Designing an antibody Fv against OsmC

The target is osmotically inducible protein OsmC from Actinomycetes, or possibly one domain of it. Its site is a largely helical surface that mixes charged side chains with aromatic and aliphatic ones.

Target sequence: MHQGGDRFDINVRGHVIRTDQPTSDGGEDTGPTPTELFIASLAGCVAFYARRYLDRHGLPTEGLAVEADFQMGSRPARVARIEVRLTIPAGVPAERREPLLAVASHCTVHNSLMVTPEISVAFAGNG

Starting Fv: VH: QVQLVQSGAEVKKPGASVKVSCKASGYTFTKYDIHWVRQAPGQGLEWMGYIFPADGSTKYNEKFKGKATMTSDTSASTAYMELSSLRSDDTAVYYCAREALPDMSFDYWGQGTTVTVSS VL: DIVMTQSPSTLSASVGDRVTITCKASQSIMYSLAWYQQKPGKAPKLLISDATNLESGVPSRFSGSGSGTEFTLTISSLQPDDFATYFCQQTDQVPLTFGQGTKLEIK

In silico complex, binder last:
């Protein structure tokens, strides 16, 4: 629902997420851009799967963090590259790193990027 | 092609020990946990524990602590399970299985090793 | 420990039948469930992981459904090769546990 300027509130199962634009692009910087939210969803998905792997093997989870960087492409304007980086909790053996990274490729958001969904955009009310 | 090949059938008397081997090929041995699962005659499957070959760490089902000892030899790409103080109710088929990376399901299994304990 | 209970223990069916096997967990395991097929004298074979993910090379007549505490394996049109024993396994936490098995027999 539009909230003025470039701000929108998105309702997801009763949770409200705001999108906006940075001030350099004419927004008020009150929330992430839609593109940033797209990248954030991938980072969250990777974090979910990484934490489960650690839990299942009785390994520490405190301090697990995920960062994502991205680069825009052109023709069309799009996200062209995404780099995801995991911060591994203290006390996780180095030998667990390779299996932990492999878990990221089983994330639902990652899979949806690799095998693209069908997308349709239509007016509400089907008139 | 991923393969787990186990040692042959064993017949033992009560009180003896047995060591079952599980030789892995077709993948990086140190990347995956190896689990051991037993199946008594006409019965279901029972998880015994796992070993992570890269560092030798183990986790045992409490039921088998003191009975089973899991080891591995990374230079031979082989996991081992030793059963001590054998009893007749240790008679079973023992499987090694590879842990699938996204979860703790088992995507590849050895052919099984039958251990028979009888007087 | 999480107890996995399968039903029925034995199921008789004919080629072409649609069959279902159920598996109940003693507590929620979300989607952390695997299904295996085992033929006499052979090791179990993974059919389905994470409750619904069909493993590579498994015929599309096999499907899995459910979440939380109740799960179903379905064979849409039974083939001669499908007569076997089926096990579910929770993959949520150690100790890993299996259902007691369901023997699928030719009627």
């Amino acid at each position: 629902m539009h909230q003025g300027g470039d701000r929108f509130d998105i309702n997801v199962r009763g949770h409200v997420i705001r999108t906006d634009q940075p001030t350099s692009d004419g927004g008020e910087d009150t929330g992430p851009t839609p593109t940033e939210l797209f990248i954030a969803s991938l980072a969250g998905c990777v974090a979910f799967y990484a934490r489960r792997y650690l839990d299942r093997h009785g390994l520490p989870t405190e301090g697990l963090a995920v960062e994502a960087d991205f680069q825009m492409g052109s023709r069309p304007a799009r996200v062209a590259r995404i780099e995801v980086r995991l911060t591994i909790p203290a006390g996780v053996p180095a030998e667990r790193r390779e299996p932990l990274l492999a878990v990221a490729s089983h994330c639902t958001v990652h899979n949806s990027l690799m095998v693209t969904p069908e997308i349709s955009v239509a007016f509400a009310g089907n008139g | 092609q991923v393969q787990l090949v186990q040692s042959g059938a064993e017949v033992k008397k009560p009180g003896a020990s047995v060591k079952v081997s599980c030789k892995a090929s077709g993948y990086t041995f140190t990347k995956y946990d190896i689990h051991w699962v037993r199946q008594a005659p006409g019965q279901g499957l029972e998880w015994m524990g796992y070993i992570f070959p890269a560092d030798g760490s183990t986790k045992y089902n409490e039921k088998f602590k003191g009975k089973a000892t899991m080891t591995s030899d990374t230079s031979a790409s082989t996991a081992y399970m030793e059963l001590s103080s054998l009893r007749s109710d240790d008679t079973a088929v023992y499987y090694c299985a590879r842990e699938a990376l996204p979860d703790m399901s088992f995507d590849y299994w050895g052919q099984g090793t039958t251990v028979t304990v009888s007087s | 420990d999480i107890v996995m209970t399968q039903s029925p223990s034995t199921l008789s069916a004919s080629v072409g039948d649609r069959v279902t096997i159920t598996c109940k967990a003693s507590q929620s395991i979300m989607y952390s469930l695997a299904w295996y097929q085992q033929k006499p004298g052979k090791a179990p074979k993974l059919l389905i992981s994470d409750a619904t993910n069909l493993e590579s090379g498994v015929p599309s007549r096999f499907s899995g459904s459910g979440s939380g505490t109740e799960f179903t394996l379905t064979i849409s049109s039974l083939q001669p090769d499908d007569f076997a024993t089926y096990f579910c396994q929770q993959t949520d936490q150690v100790p890993l546990t299996f259902g007691q098995g369901t023997k699928l027999e030719i009627k």

All structures and outcomes here are computed predictions, and none has been checked in the laboratory. Numbering runs sequentially along each chain rather than by an antibody scheme. Binder residues are marked heavy or light, and unmarked residues belong to the target.

At the start, heavy K31 and heavy D33 in CDR-H1 form salt bridges with E98 and R96, respectively. In CDR-H2, heavy Y50 rests against H57, and heavy F52 against E95 and R96. CDR-H3 meets R56, H57, P99 and H106, while the light chain hydrogen-bonds to R52 and R56. Each step applies substitutions chosen by a script to the incumbent, the best design so far, and is judged against it.

Q: Step 1 makes heavy D33E in CDR-H1 and heavy S57T in CDR-H2. What do these slightly larger side chains do?

A: Predicted affinity is about the same, so the incumbent stays. Heavy E33 keeps the R96 salt bridge and also reaches H57, touching it and forming a hydrogen bond. Heavy T57 hydrogen-bonds to R96, which the serine only grazes. Other contacts appear, but light S32 loses its bond to R56. Exposed polar bonds compete with water, which may limit their worth.

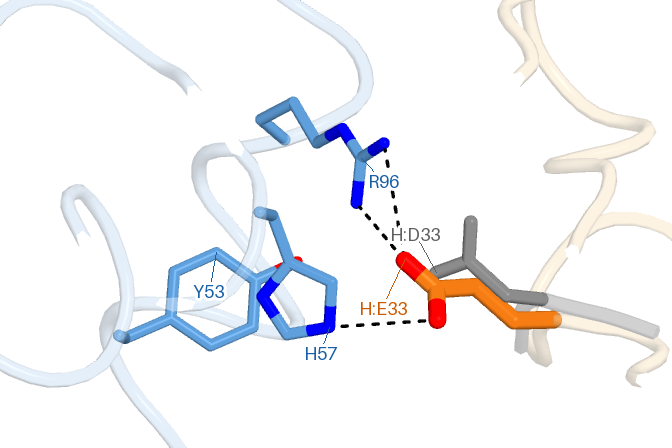
Heavy D33E is shown with the old side chain gray, the new one orange, and target Y53, H57 and R96 blue. Here and below, any dashes link polar atoms that lie close in one sampled model; only those that persist from model to model count as bonds in the text.

Q: How does step 2 fare, with heavy Y50L and heavy F52W in CDR-H2 and heavy M104Y in CDR-H3?

A: The set is expected to hurt. Heavy L50 still meets H57, heavy W52 trades E95 for P99, and heavy Y104 leaves H57 to spread across R52, Y53, R56 and V103. The binder shifts, breaking the heavy D33 bridge to R96 and the heavy E99 bond to H57. The larger rings may win their contacts by displacing more useful ones.

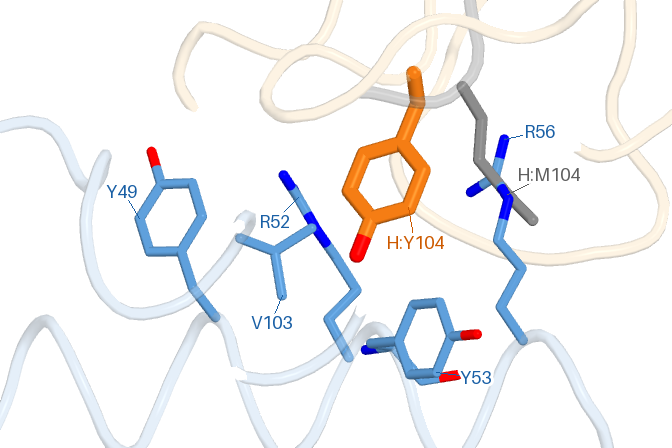
Heavy M104Y is shown with target R52, Y53, R56 and V103, the old binder overlaid on the new pose.

Q: Step 3 pairs heavy E99D in CDR-H3 with light D92G in CDR-L3. What follows?

A: Predicted affinity is lower. The variant cannot be placed reliably, so its contacts are unknown. In the incumbent, heavy E99 hydrogen-bonds to H57, while light D92 hardly meets R56. Aspartate may be too short for that bond, or glycine may loosen its loop.

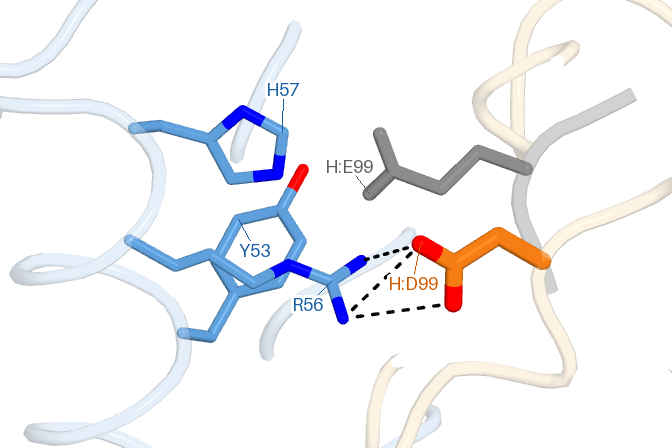
Heavy E99D is shown with target Y53, R56 and H57.

Q: What comes of heavy F52M, heavy E99Q and light T91S in step 4?

A: They are expected to hurt badly, and no trustworthy pose emerges. The original residues touch E95 and R96, bond to H57, and make a backbone hydrogen bond to R56, respectively. Losing a flat ring, a charge and a branched side chain together may unsettle much of the interface.

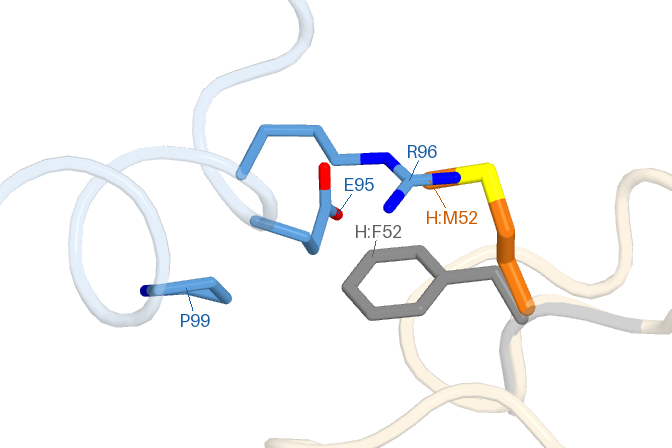
Heavy F52M is shown with target E95, R96 and P99, the variant overlaid on the earlier pose.

Q: Step 5 changes CDR-H2 with heavy F52Y and heavy S57P. How does the design respond?

A: Predicted affinity is far lower. With the binding geometry uncertain, any explanation is tentative. The added hydroxyl may not fit where phenylalanine lies against E95 and R96. Heavy S57 makes little contact, but proline there could distort the backbone.

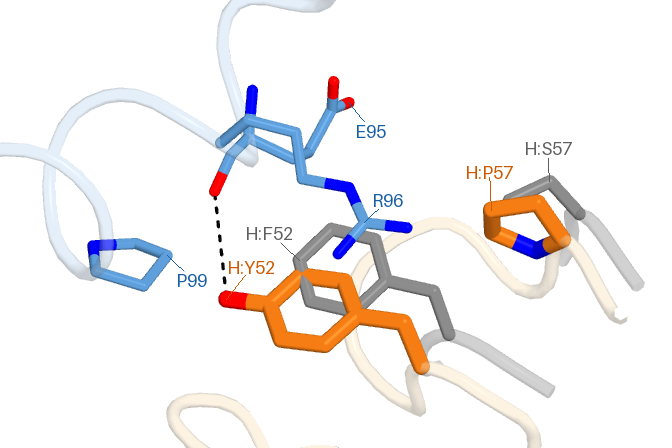
Heavy F52Y and heavy S57P are shown with target E95, R96 and P99.

Q: What is the effect of heavy L101W in CDR-H3 and light V94L in CDR-L3 in step 6?

A: The pair is predicted to make little difference and is not kept. Tryptophan extends the leucine's P99 contact to E98 and A102, while light position 94 remains at the fringe of R56. There seems to be room for a large ring, but no clear reward for it.

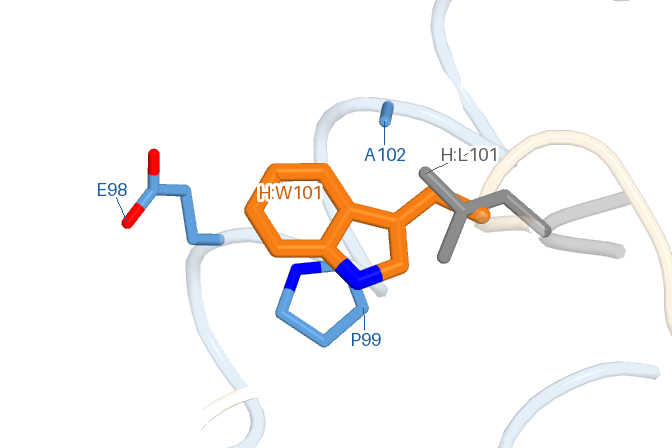
Heavy L101W is shown with target E98, P99 and A102.

Q: Step 7 combines heavy P102D and heavy D103W in CDR-H3 with light S32W in CDR-L1. What happens?

A: This combination is expected to hurt. Heavy position 102 moves its contact from H106 to V103, and heavy W103 only skims the surface. Light W32 leans on Y49 and R52, replacing the serine's hydrogen bonds to R52 and R56. Those bonds, or the proline's rigidity, may be worth more than the new bonds from light Y31 to Y49 and T108.

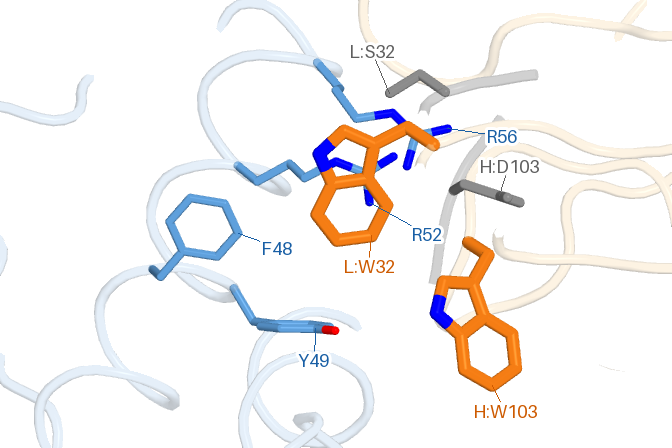
Light S32W and heavy D103W are shown with target F48, Y49, R52 and R56.

Q: In step 8, heavy Y50I and heavy F52L exchange aromatic side chains for aliphatic ones. What is the result?

A: Predicted affinity is much lower, and the variant finds no dependable pose. The original rings lie against H57, E95 and R96. Flat faces suit histidine and arginine, so greasiness alone may be a poor replacement.

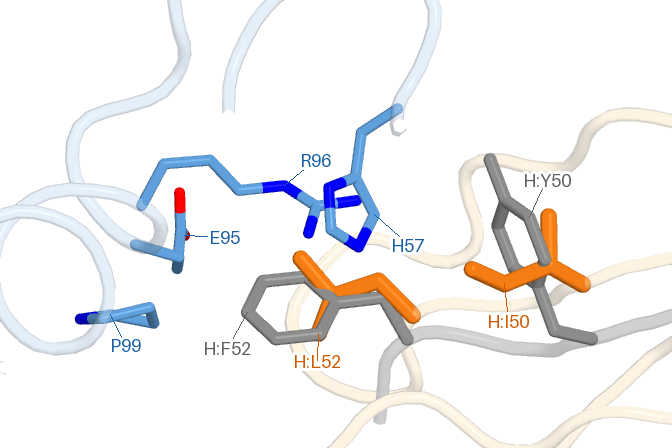
Heavy Y50I and heavy F52L are shown with target H57, E95, R96 and P99.

Q: What does step 9 do with heavy A54G in CDR-H2 and light D92K in CDR-L3?

A: Predicted affinity is higher, and this becomes the incumbent. Glycine gives up most of the alanine's contact with E95, and light position 92 still scarcely reaches R56, so the local contacts do not explain the gain. Elsewhere, heavy D33 bonds to H57, heavy L101 meets V103, and light D50 bridges to R52 as light S32 releases it. The loops may be settling differently.

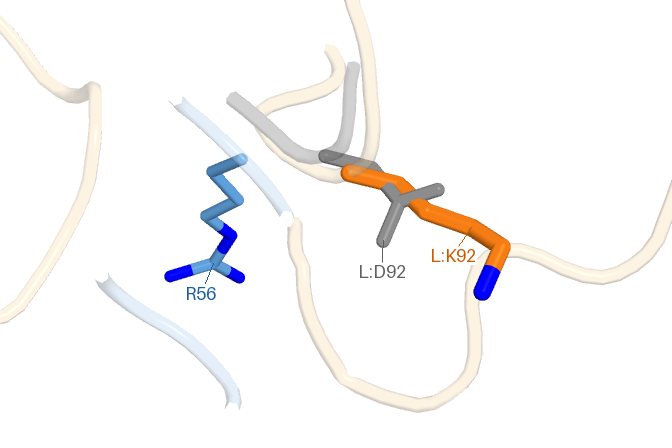
Light D92K is shown with target R56.

Q: Step 10 brings heavy D55N in CDR-H2 and heavy M104L in CDR-H3. How does it compare?

A: The pair is expected to help and is carried forward. Asparagine keeps contact with E95 while removing a negative charge beside it, plausibly easing repulsion. Leucine trades the methionine's H57 contact for Y53, stays against R56 and adds a backbone hydrogen bond to it. R56 also gains a bridge from heavy E99 and contact with light L96, though it loses its bond to light S32. Heavy K31 loses its bridge to E98.

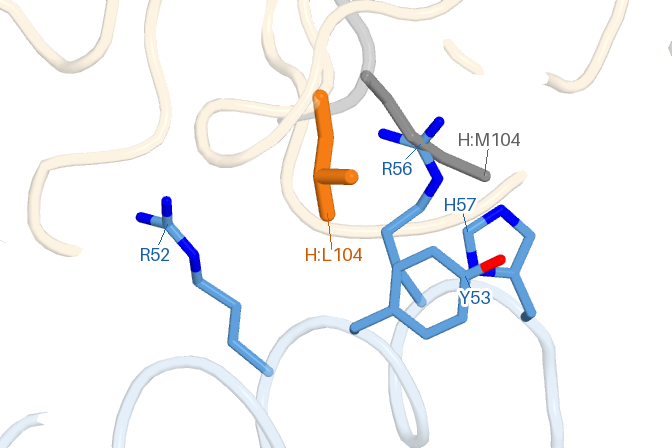
Heavy M104L is shown with target R52, Y53, R56 and H57.

Q: How do heavy K31L, heavy D103S and light V94T play out in step 11?

A: They give higher predicted affinity and a new incumbent. Heavy L31 lies against E98 and P99 as the lysine does, heavy S103 gives up a salt bridge to R52, and light T94 stays peripheral. These contacts offer no clear cause. Leucine may suit the P99 ring better than a lysine that has lost its charge partner.

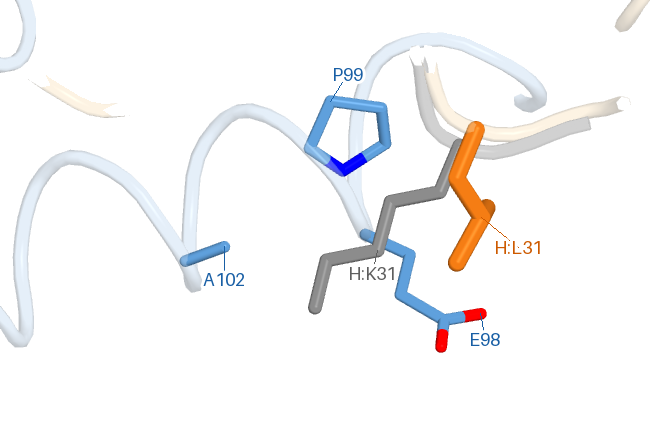
Heavy K31L is shown with target E98, P99 and A102.

Q: Step 12 puts charges into CDR-H2 through heavy F52E and heavy G54R. What do they do?

A: Predicted affinity is far lower. Heavy E52 forms a salt bridge with R96, and heavy R54 touches E95 and bridges to E98, but the phenylalanine's contacts with E95 and P99 are gone. Charge pairs carry a cost in shedding water, and these probably cannot repay the loss of a well-seated ring.

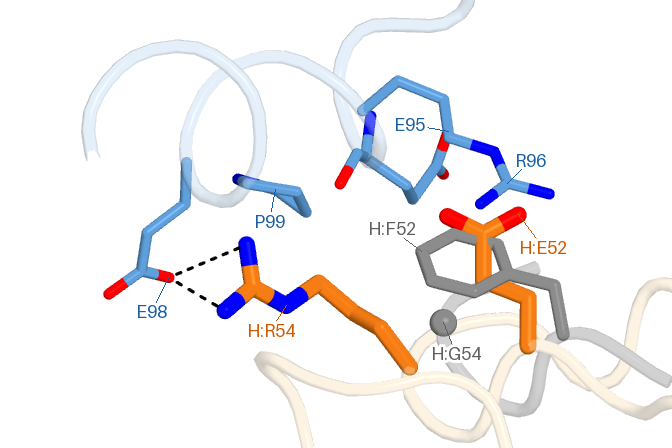
Heavy F52E and heavy G54R are shown with target E95, R96, E98 and P99.

Q: What happens in step 13, with heavy D33E, light D50E in CDR-L2 and light T91N in CDR-L3?

A: These substitutions are expected to hurt. Heavy E33 keeps H57 and R96 and adds a bridge to R56, while the light positions retain their links to R52 and R56. However, heavy L104 loses its backbone bond to R56, perhaps through crowding. Heavy D33E is also part of the neutral step 1, so it cannot simply take the blame.

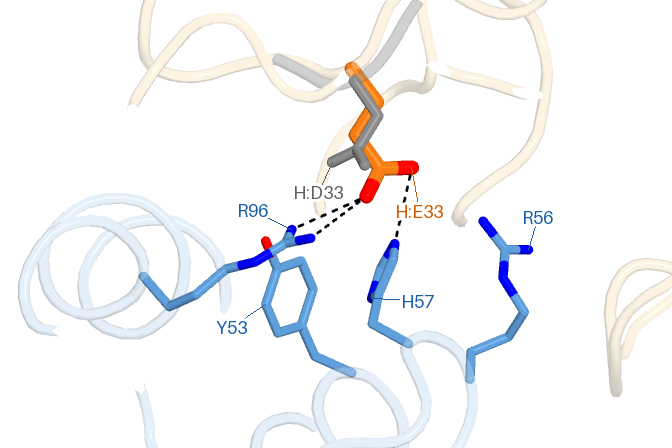
Heavy D33E is shown with target Y53, R56, H57 and R96.

Q: Step 14 makes heavy D33Y, heavy G54Q and heavy S103R. Where does that leave the design?

A: Its predicted affinity is much lower, and its placement is unresolved. Tyrosine removes the carboxylate that engages H57 and R96, glutamine adds bulk near E95, and arginine brings positive charge near R52. Any of these could contribute.

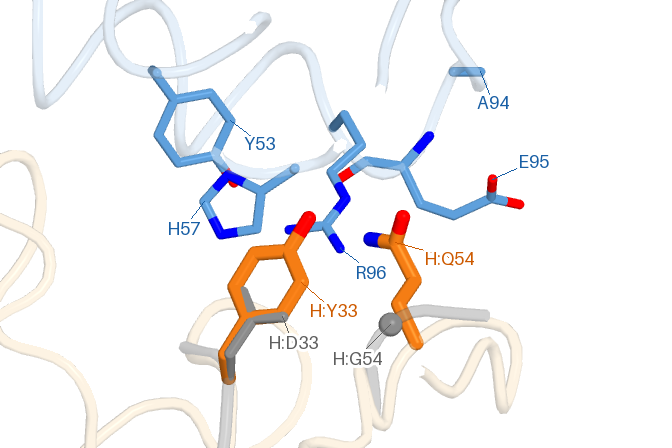
Heavy D33Y and heavy G54Q are shown with target H57, E95 and R96, the variant overlaid on the earlier pose.

Q: What follows from heavy S57D and light D50I in step 15?

A: Together they are expected to hurt. Heavy position 57 stays marginal, brushing P93 instead of R96. Light I50 cannot keep the salt bridge to R52 and hardly reaches Y49. New hydrogen bonds to R52 from light S32 and the backbone of heavy S103 apparently do not make up for it.

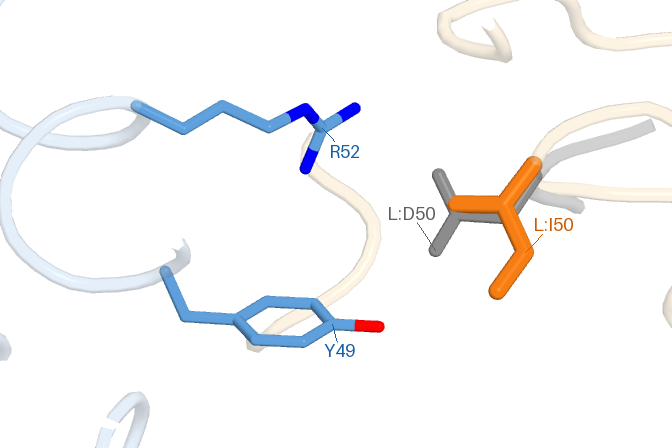
Light D50I is shown with target Y49 and R52.

Q: Step 16 adds one side chain and removes another, through heavy G54E and heavy L104G. What is the balance?

A: Predicted affinity is lower. Glycine loses the leucine's packing against R52, Y53 and R56 and its backbone bond, and light T91 and light L96 also let go of R56. Heavy Y50 and heavy E99 gain contacts, but probably too little to fill the gap. Heavy E54 touches E95, placing one acid beside another.

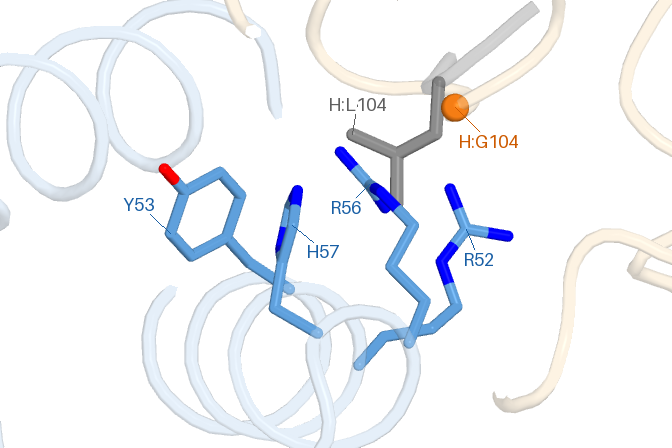
Heavy L104G is shown with target R52, Y53, R56 and H57.

Q: How does step 17 fare, with heavy L104M and, in CDR-L1, light M30R?

A: Predicted affinity is essentially unchanged, and the incumbent stays. Methionine keeps the leucine's contacts and adds H57. Light R30 preserves contact with F48 but sits near the like-charged R51. Either aliphatic residue appears acceptable at heavy position 104, although opposing effects could be cancelling.

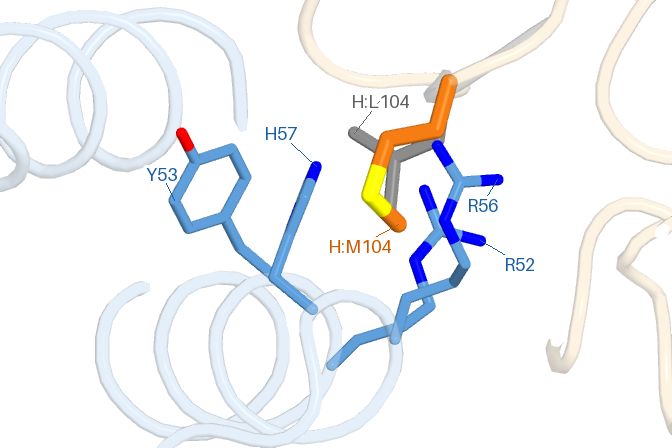
Heavy L104M is shown with target R52, Y53, R56 and H57.

The best design overall comes from step 11, with predicted affinity far higher than at the start. It carries heavy K31L, heavy A54G, heavy D55N, heavy D103S, heavy M104L, light D92K and light V94T.

Final Fv: VH: QVQLVQSGAEVKKPGASVKVSCKASGYTFTLYDIHWVRQAPGQGLEWMGYIFPGNGSTKYNEKFKGKATMTSDTSASTAYMELSSLRSDDTAVYYCAREALPSLSFDYWGQGTTVTVSS VL: DIVMTQSPSTLSASVGDRVTITCKASQSIMYSLAWYQQKPGKAPKLLISDATNLESGVPSRFSGSGSGTEFTLTISSLQPDDFATYFCQQTKQTPLTFGQGTKLEIK

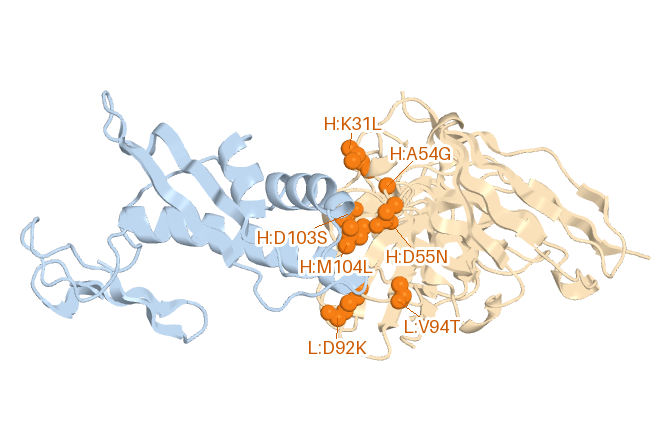
The final complex is shown with the target pale blue, the binder pale orange, and side chains that differ from the start as orange spheres.

Because every step changes several residues, this target's preferences are inferred from combinations. The predictions favor aromatic rings at heavy Y50, against H57, and heavy F52, against E95, R96 and P99. Every step that replaces heavy F52 fares worse, even with another aromatic. They also favor well-placed acids: heavy D33 for R96 and H57, heavy E99 for R56 and H57, and light D50 for R52.

Around R56, the predictions favor leucine or methionine at heavy position 104, with backbone hydrogen bonds from that residue and light T91. Nonpolar heavy L31, heavy L101 and heavy P102 cover the surface from E98 to H106, and small or neutral residues at heavy positions 54 and 55 suit E95. Changes to avoid include placing acids beside E95, stripping the side chain from heavy position 104, and trading established packing or hydrogen bonds for extra bulk or new salt bridges.